# Design review of a minibinder against adenosylcobinamide kinase

Target, adenosylcobinamide kinase from Actinomycetota: MRVLVTGGVRSGKSRHAEGLLVDAEHVTYIAPGRPADGSDPDWDARVALHRGRRPAHWRTVETTDVAGAVREADGTVLVDCLGTWLVAVLDDGLWDATSRAAHDAVDARVTELCDALAAQQESIVVTNEVGLGVVPSHRSGMLFRDLLGMVNQRVAVVCDEVHLVIAGRVLRI

Starting binder, 77 residues: SRELVDAHLAGFETFASLTTYGVEQLKDPDPRLLADYQRAFARAAAAYEALKNGRGTVDELFRQMEKLAAAFRKVRQ

Predicted complex (target, then binder):
């Protein structure tokens, strides 16, 4: 079963996603972003801290190639989260591209990710909701908001269930 | 509270974005179930607007979202 878990910051969405995995024997936790490789001590320390917050028997993969990691994983996959994945995709030269070029590149990347997820039997994907707030005054904030909305729509279609977490309340859609 | 209201308003906007797109992807949906979804959407949108304008409650919006979720799950089957 494939589940997309969405909600706002501090909604309880990560706790909900972890709760779906209490009985899973094999979990591959995929954190989008570059691995700790010793080249940046501050980054390496952050990665180590985040690894220490998860169950010890979970396998952790830090990578920018999330679709590849999903394809290679055994058992249940947890991707946390699509927001950090999109940042990693945009960091590959897309922040300064035209909005059309960034959209087309992200569309291709989310198609690859959706194909990888559709091939997996058991996956949980966590994302951030794109809500109303102060309208971004920066192009990059508007670009990110628009692209994350599209990514969430695309991933939701390949999932069997979507769990929307609102202030600790869960809506299954 | 203001925080609780904002969370439910943002929740409806996310729900609307995902289910509207999801319905657009369906091949030949049952017209009766699609009509049920559209009516449930209209009721939830009304509850969203009422809450946004200070005349509704978070519990009423959440209740309408539950009904909309049930209608969506039926039409996507």
């Amino acid at each position: 079963m494939r589940v997309l878990v969405t909600g706002g910051v501090r909604s309880g969405k990560s706790r909900h996603a972890e709760g779906l995995l209490v009985d899973a024997e094999h979990v591959t936790y995929i954190a989008p972003g570059r691995p700790a490789d010793g080249s940046d001590p501050d980054w390496d320390a952050r990665v180590a801290l985040h690894r220490g917050r998860r169950p010890a028997h979970w396998r952790t993969v830090e990578t920018t190639d999330v679709a590849g990691a999903v394809r290679e994983a055994d058992g249940t996959v947890l991707v946390d989260c699509l927001g950090t994945w999109l940042v990693a995709v945009l960091d590959d030269g897309l922040w300064d591209a035209t909005s059309r070029a960034a959209h087309d590149a992200v569309d291709a990347r989310v198609t690859e990710l959706c194909d990888a997820l559709a091939a997996q039997q058991e996956s949980i994907v966590v994302t951030n909701e794109v809500g109303l707030g102060v309208v971004p005054s920066h192009r990059s904030g508007m670009l990110f908001r628009d692209l994350l909305g599209m990514v969430n729509q695309r991933v939701a279609v390949v999932c069997d269930e979507v769990h929307l977490v609102i202030a600790g309340r869960v809506l299954r859609i | 509270s203001r925080e609780l209201v904002d969370a439910h308003l943002a929740g409806f906007e996310t729900f609307a974005s995902l289910t509207t797109y999801g319905v657009e992807q369906l091949k030949d949906p049952d017209p009766r179930l699609l009509a049920d979804y559209q009516r449930a959407f209209a009721r939830a949108a009304a509850a969203y607007e009422a809450l946004k304008n200070g005349r509704g409650t978070v519990d009423e919006l959440f209740r309408q979202m539950e009904k909309l979720a049930a209608a969506f799950r039926k039409v996507r089957q």

The target site centred on nonpolar strand residues, Leu164, Ile166, Leu171 and Ile173, bordered by Arg169, a helix carrying Gln153, and loops carrying Glu129 and Asp160. The binder met it with helices 1 and 3.

All structures and outcomes here were computed rather than measured, and real binding may differ. Each mutant was made from and compared with the parent, the best binder up to that point.

## A10S

Binder Ala10, in helix 1, only grazed target Glu129 and Gly131. Next to the parent, the A10S mutant was predicted to bind about equally well. The serine hydrogen-bonded to target Glu129 and lay against Leu132, perhaps gaining no more than it gave up in bonds to water. Alanine stayed.

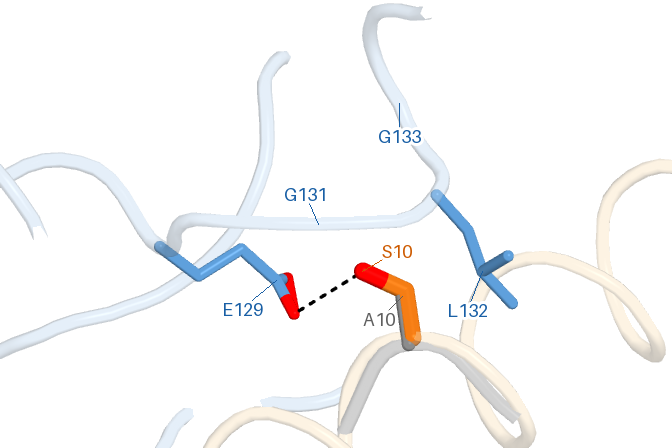
A10S near target Glu129, Gly131 and Leu132, with the old side chain gray, the new one orange and target residues blue. Only one of the repeated predictions is pictured each time, with dashes for its possible hydrogen bonds; the text follows the consensus of the predictions, so the two can differ.

## F15M

Binder Phe15, in helix 1, rested on target Leu164, Leu171 and Ile173. F15M was expected to leave the binder holding the target more tightly. Methionine kept the same partners, while binder Ala69 lost contact with target Leu171. A flexible chain may have fitted this nonpolar patch better than a rigid ring. This mutant became the parent.

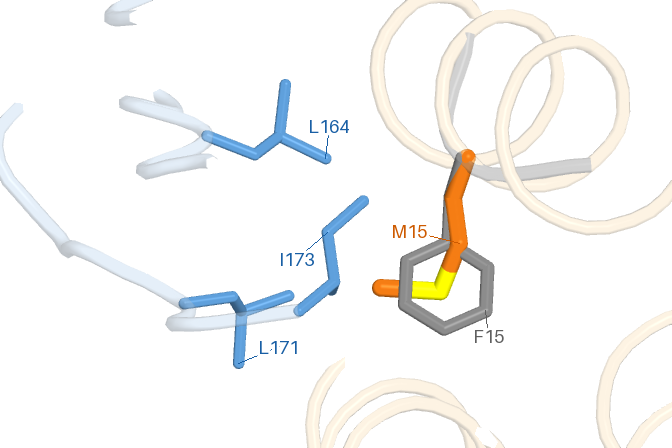
F15M beside target Leu164, Leu171 and Ile173.

## A10S on the F15M parent

Binder Ala10 now only brushed target Glu129. With A10S introduced, the computed verdict was essentially no change. Serine again hydrogen-bonded to that glutamate, but binder Thr14 lost its own bond to it, suggesting a simple exchange of donors. The parent was retained.

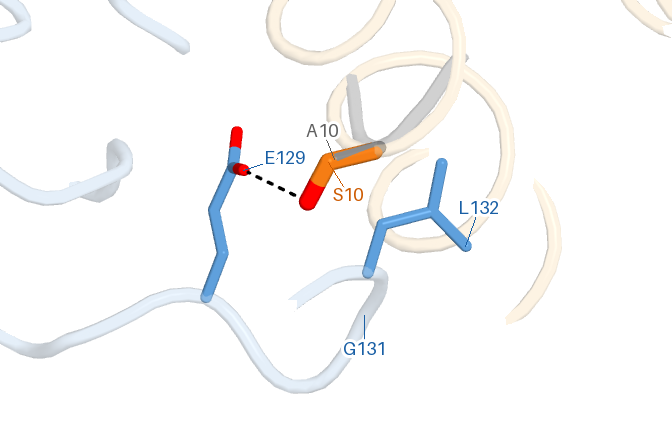
A10S beside target Glu129, Gly131 and Leu132.

## T14Y/Y21D

In helix 1, binder Thr14 hydrogen-bonded to target Glu129 and touched Leu164, while binder Tyr21 covered target Gln153, Arg154 and Val157. The pair was modelled as strongly destabilizing for binding and was dropped.

The new tyrosine reached target Thr6 as well as Glu129 and Leu164, but the aspartate scarcely met Gln153. Binder Ser17 lost its hydrogen bonds to target Gln153, and binder Met15 left target Leu164. Crowding at position 14, loss of the ring at 21, or both could have been responsible.

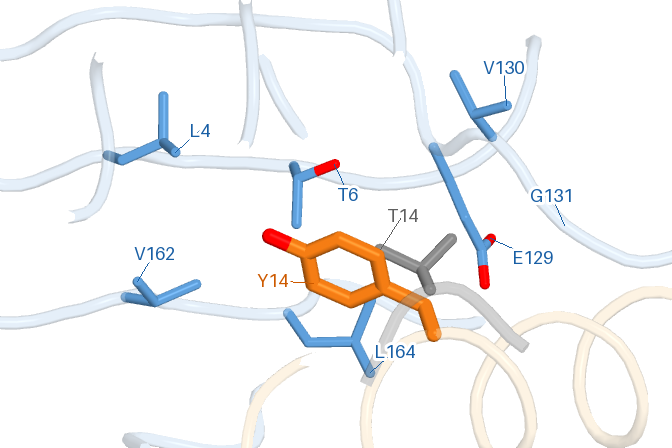
T14Y among target residues including Thr6, Glu129 and Leu164.

## R73Q/R76G

In helix 3, binder Arg73 lay against target Arg172 and Ile173, hydrogen-bonding to the Arg172 backbone despite their like charges. Binder Arg76 bonded to the backbone of target Cys159 and Asp160. Compared with the parent, this mutant was predicted to bind worse, and it was set aside.

Glutamine kept the backbone bond and the target Ile173 contact, but glycine held nothing, and binder Thr14 lost its bond to target Glu129. Any relief of charge repulsion may have been outweighed by the lost bonds or by glycine's poor helix propensity.

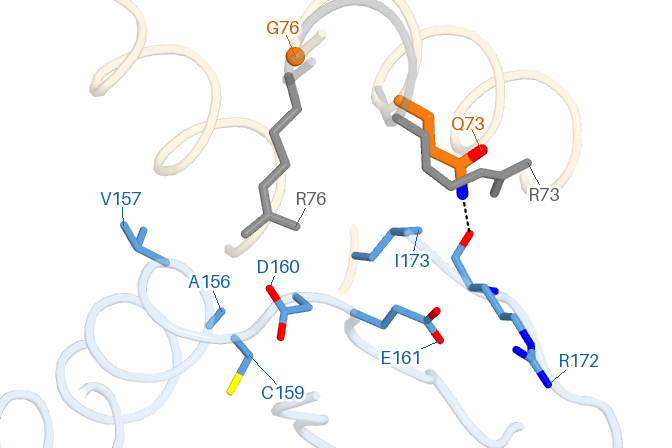
R73Q/R76G with target Cys159, Asp160, Arg172 and Ile173.

## A69W/R73Q

Binder Ala69, in helix 3, sat against target Ile173, and binder Arg73 engaged target Arg172 and Ile173. A69W/R73Q was expected to leave binding far weaker. The binder could not be placed reliably, so no new contacts could be assigned. Tryptophan plausibly overfilled the space an alanine had occupied, although neither replacement was tested alone. Neither was kept.

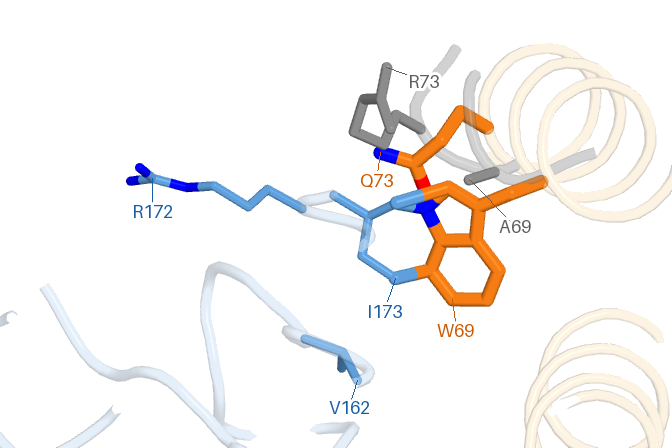
A69W/R73Q with target Val162, Arg172 and Ile173.

## L18Y/T19S

In helix 1, binder Leu18 contacted target Asn152, Gln153 and Ile173, the last of which binder Thr19 just reached. With both replaced, the predicted verdict was impaired binding, and the parent stood.

Tyrosine spread onto target Leu4, Thr6 and Ala156 and hydrogen-bonded to Glu129, while serine had no lasting partner. However, binder Thr14 and Ser17 lost hydrogen bonding, and binder Met15 left target Leu164. The larger ring may have made its contacts at its neighbours' expense, though T19S could have contributed.

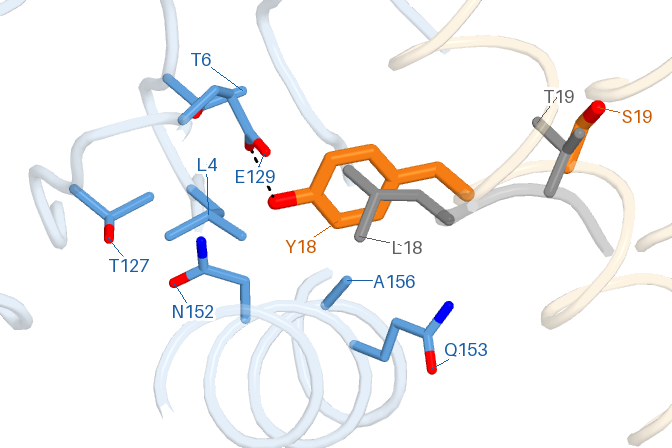
L18Y/T19S with target Leu4, Thr6, Glu129, Asn152, Gln153 and Ala156.

## F72W

Binder Phe72, in helix 3, leaned on target Ile173. F72W was modelled as roughly neutral for binding. Tryptophan found no further partner, so its extra surface apparently went unused. Binder Ala69 slipped off target Ile173, and binder Thr14 lost its bond to target Glu129. Phenylalanine stayed.

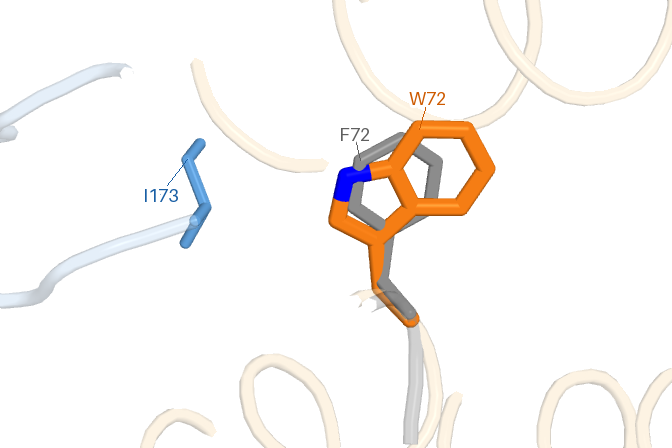
F72W beside target Ile173.

## H8S/V58I

Binder His8, in helix 1, touched target Ile166 and hydrogen-bonded to Arg169, which binder Val58 skimmed from helix 3. Beside the parent, the mutant was predicted to bind about as well, and it was not adopted.

Serine lost the hydrogen bond, and isoleucine remained peripheral. Binder Leu4 and Ala7 settled onto target Ala167, while binder Met65 and Ala69 lost packing. Gains and losses may have cancelled.

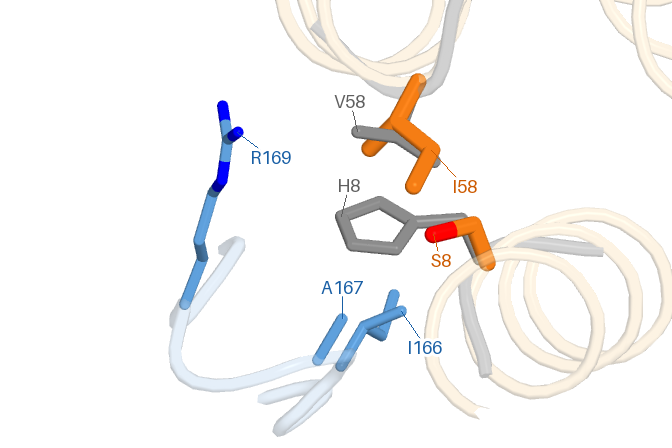
H8S/V58I with target Ile166, Ala167 and Arg169.

## Y21T/M65F

Binder Tyr21 lay across target Gln153, Arg154 and Val157, and binder Met65, in helix 3, met target Ile166 and Leu171. The pair was expected to leave binding much looser and was discarded.

Phenylalanine kept the methionine's partners, but threonine hardly reached target Gln153. Binder Ser17 lost its bonds to that glutamine, and binder Leu18 left target Asn152. The resemblance to T14Y/Y21D suggested that a large residue at 21 seated this stretch of helix, although harm from M65F could not be excluded.

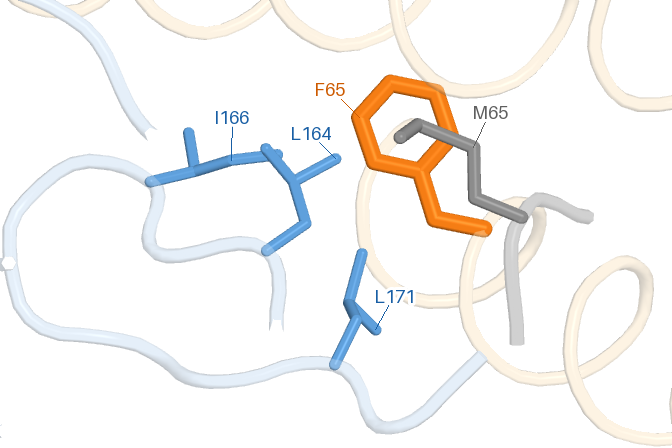
M65F beside target Leu164, Ile166 and Leu171.

## A10S/E13Q

In helix 1, binder Ala10 lightly touched target Glu129, and binder Glu13 rested on target Gly131. With these replacements, the computed verdict was improved binding, and both were carried forward.

Serine took over the hydrogen bond to target Glu129 from binder Thr14, and glutamine lay against target Leu132. Since A10S alone had been neutral on this parent, the gain pointed to E13Q or to the combination. Removing a negative charge near the loop bearing target Glu129 may have helped.

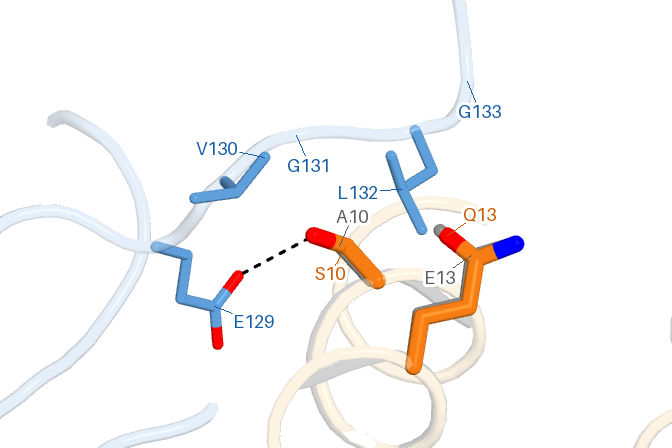
A10S/E13Q along target residues Glu129 to Gly133.

## H8Y

Binder His8 still contacted target Ile166 and hydrogen-bonded to Arg169. H8Y was modelled as about neutral for binding. Tyrosine reproduced both interactions, so one polar ring seemingly served as well as the other. Histidine was retained.

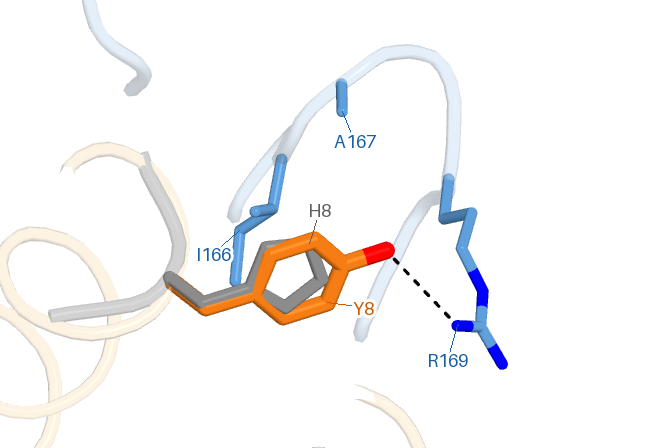
H8Y with target Ile166, Ala167 and Arg169.

## F72Y

Binder Phe72 rested on target Ile173. Against the parent, F72Y was predicted to bind about equally well and was not kept. Tyrosine preserved that contact, and binder Arg76 gained a bond to the backbone of target Val157. Together with F72W, this suggested that the choice of aromatic ring mattered little here.

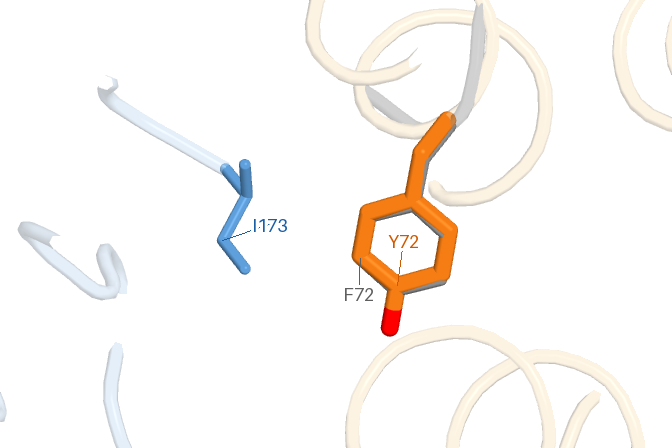
F72Y beside target Ile173.

## S10P

Binder Ser10 hydrogen-bonded to target Glu129. S10P was expected to leave the binder holding less tightly. Proline gave up that bond and touched target Leu132, while binder Leu18 and Ala69 gained contact with target Ile173. Alanine had also lacked the bond yet matched serine, so proline's disruption of the helical backbone was the likelier cause. Serine stayed.

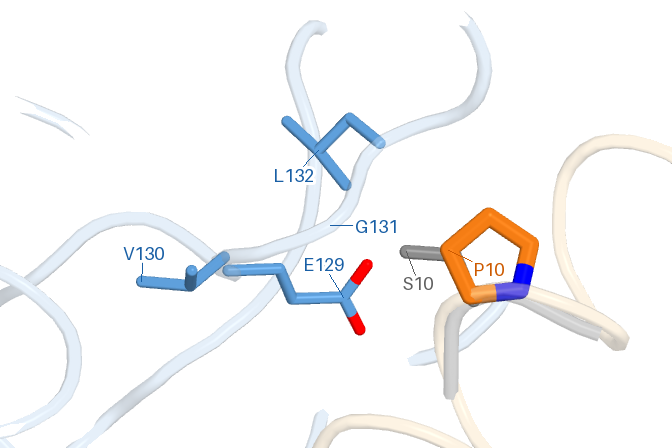
S10P near target residues Glu129 to Leu132.

## E66D

Binder Glu66, in helix 3, lay against target Leu171. With E66D introduced, the predicted verdict was little change in binding. The shorter aspartate kept both charge and contact, implying that the extra reach was unnecessary. The parent was unchanged.

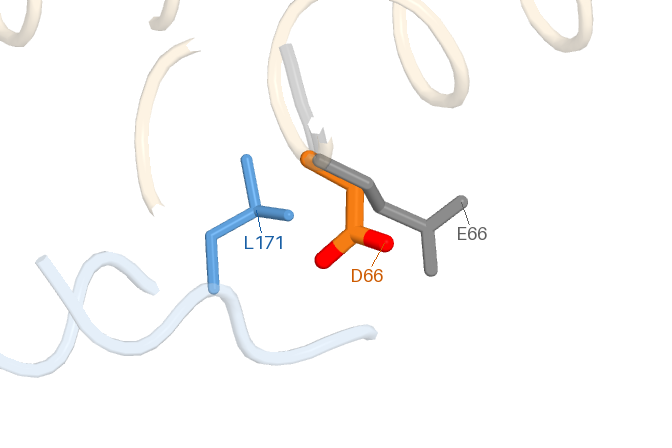
E66D beside target Leu171.

## A45K

Binder Ala45, in helix 2, had no persistent contact with the target. A45K was modelled as stabilizing for binding and joined the parent. Lysine had no target partner either, and binder Gln13 lost its contact with target Leu132. The contacts did not explain the gain.

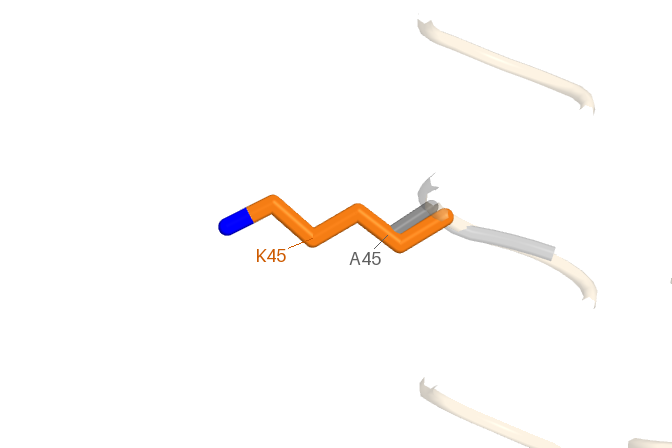
A45K, with no target residue near enough to be drawn.

## M15L/F62Y

Binder Met15 touched target Leu164, Leu171 and Ile173, while binder Phe62, in helix 3, covered target Arg169 and Leu171. Next to the parent, this mutant was predicted to bind about as well, and it was not adopted.

Leucine lost target Leu164, whereas tyrosine added target Ile166 and a hydrogen bond to the Val170 backbone. Binder Ala69 gained target Leu171 as binder Met65 left target Ile166. The replacements may have been individually neutral or may have offset each other.

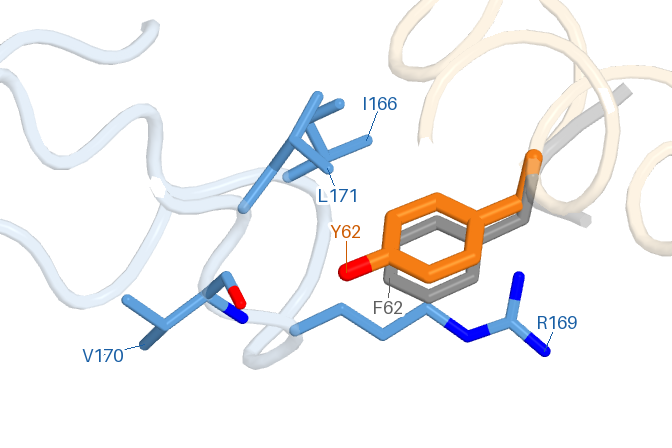
F62Y with target Ile166, Arg169, Val170 and Leu171.

## A10S/E13Q/F15M/A45K and what the target favored

The best design carried these four replacements and was predicted to bind far better than the starting binder.

Final sequence: SRELVDAHLSGFQTMASLTTYGVEQLKDPDPRLLADYQRAFARAKAAYEALKNGRGTVDELFRQMEKLAAAFRKVRQ

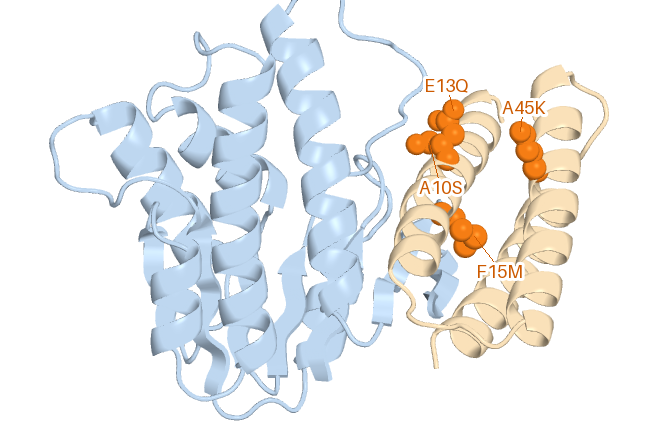
The whole final complex, with the target pale blue, the binder pale orange and side chains that differ from the start as orange spheres.

The predictions favored nonpolar cover for target Leu164, Ile166, Leu171 and Ile173. The binder supplied it with a flexible aliphatic chain at 15, methionine at 65, a small residue at 69 and aromatic rings at 62 and 72. Binder Leu18 and the large Tyr21 covered the target helix, where binder Ser17 hydrogen-bonded to target Gln153.

Around that core, binder Asp59 formed a salt bridge with target Arg169, and the long side chains of binder Arg73 and Arg76 reached the target backbone. Near target Glu129, the predictions preferred binder Ser10 paired with an uncharged Gln13. Binder positions 8 and 66 tolerated the replacements tried, and Lys45 helped for no evident reason.

The predictions argued against proline at binder position 10. They also disfavored mutants with bulky rings at 14, 18 or 69, a short side chain at 21, or glycine at 76, although each of these was tested only alongside a second replacement.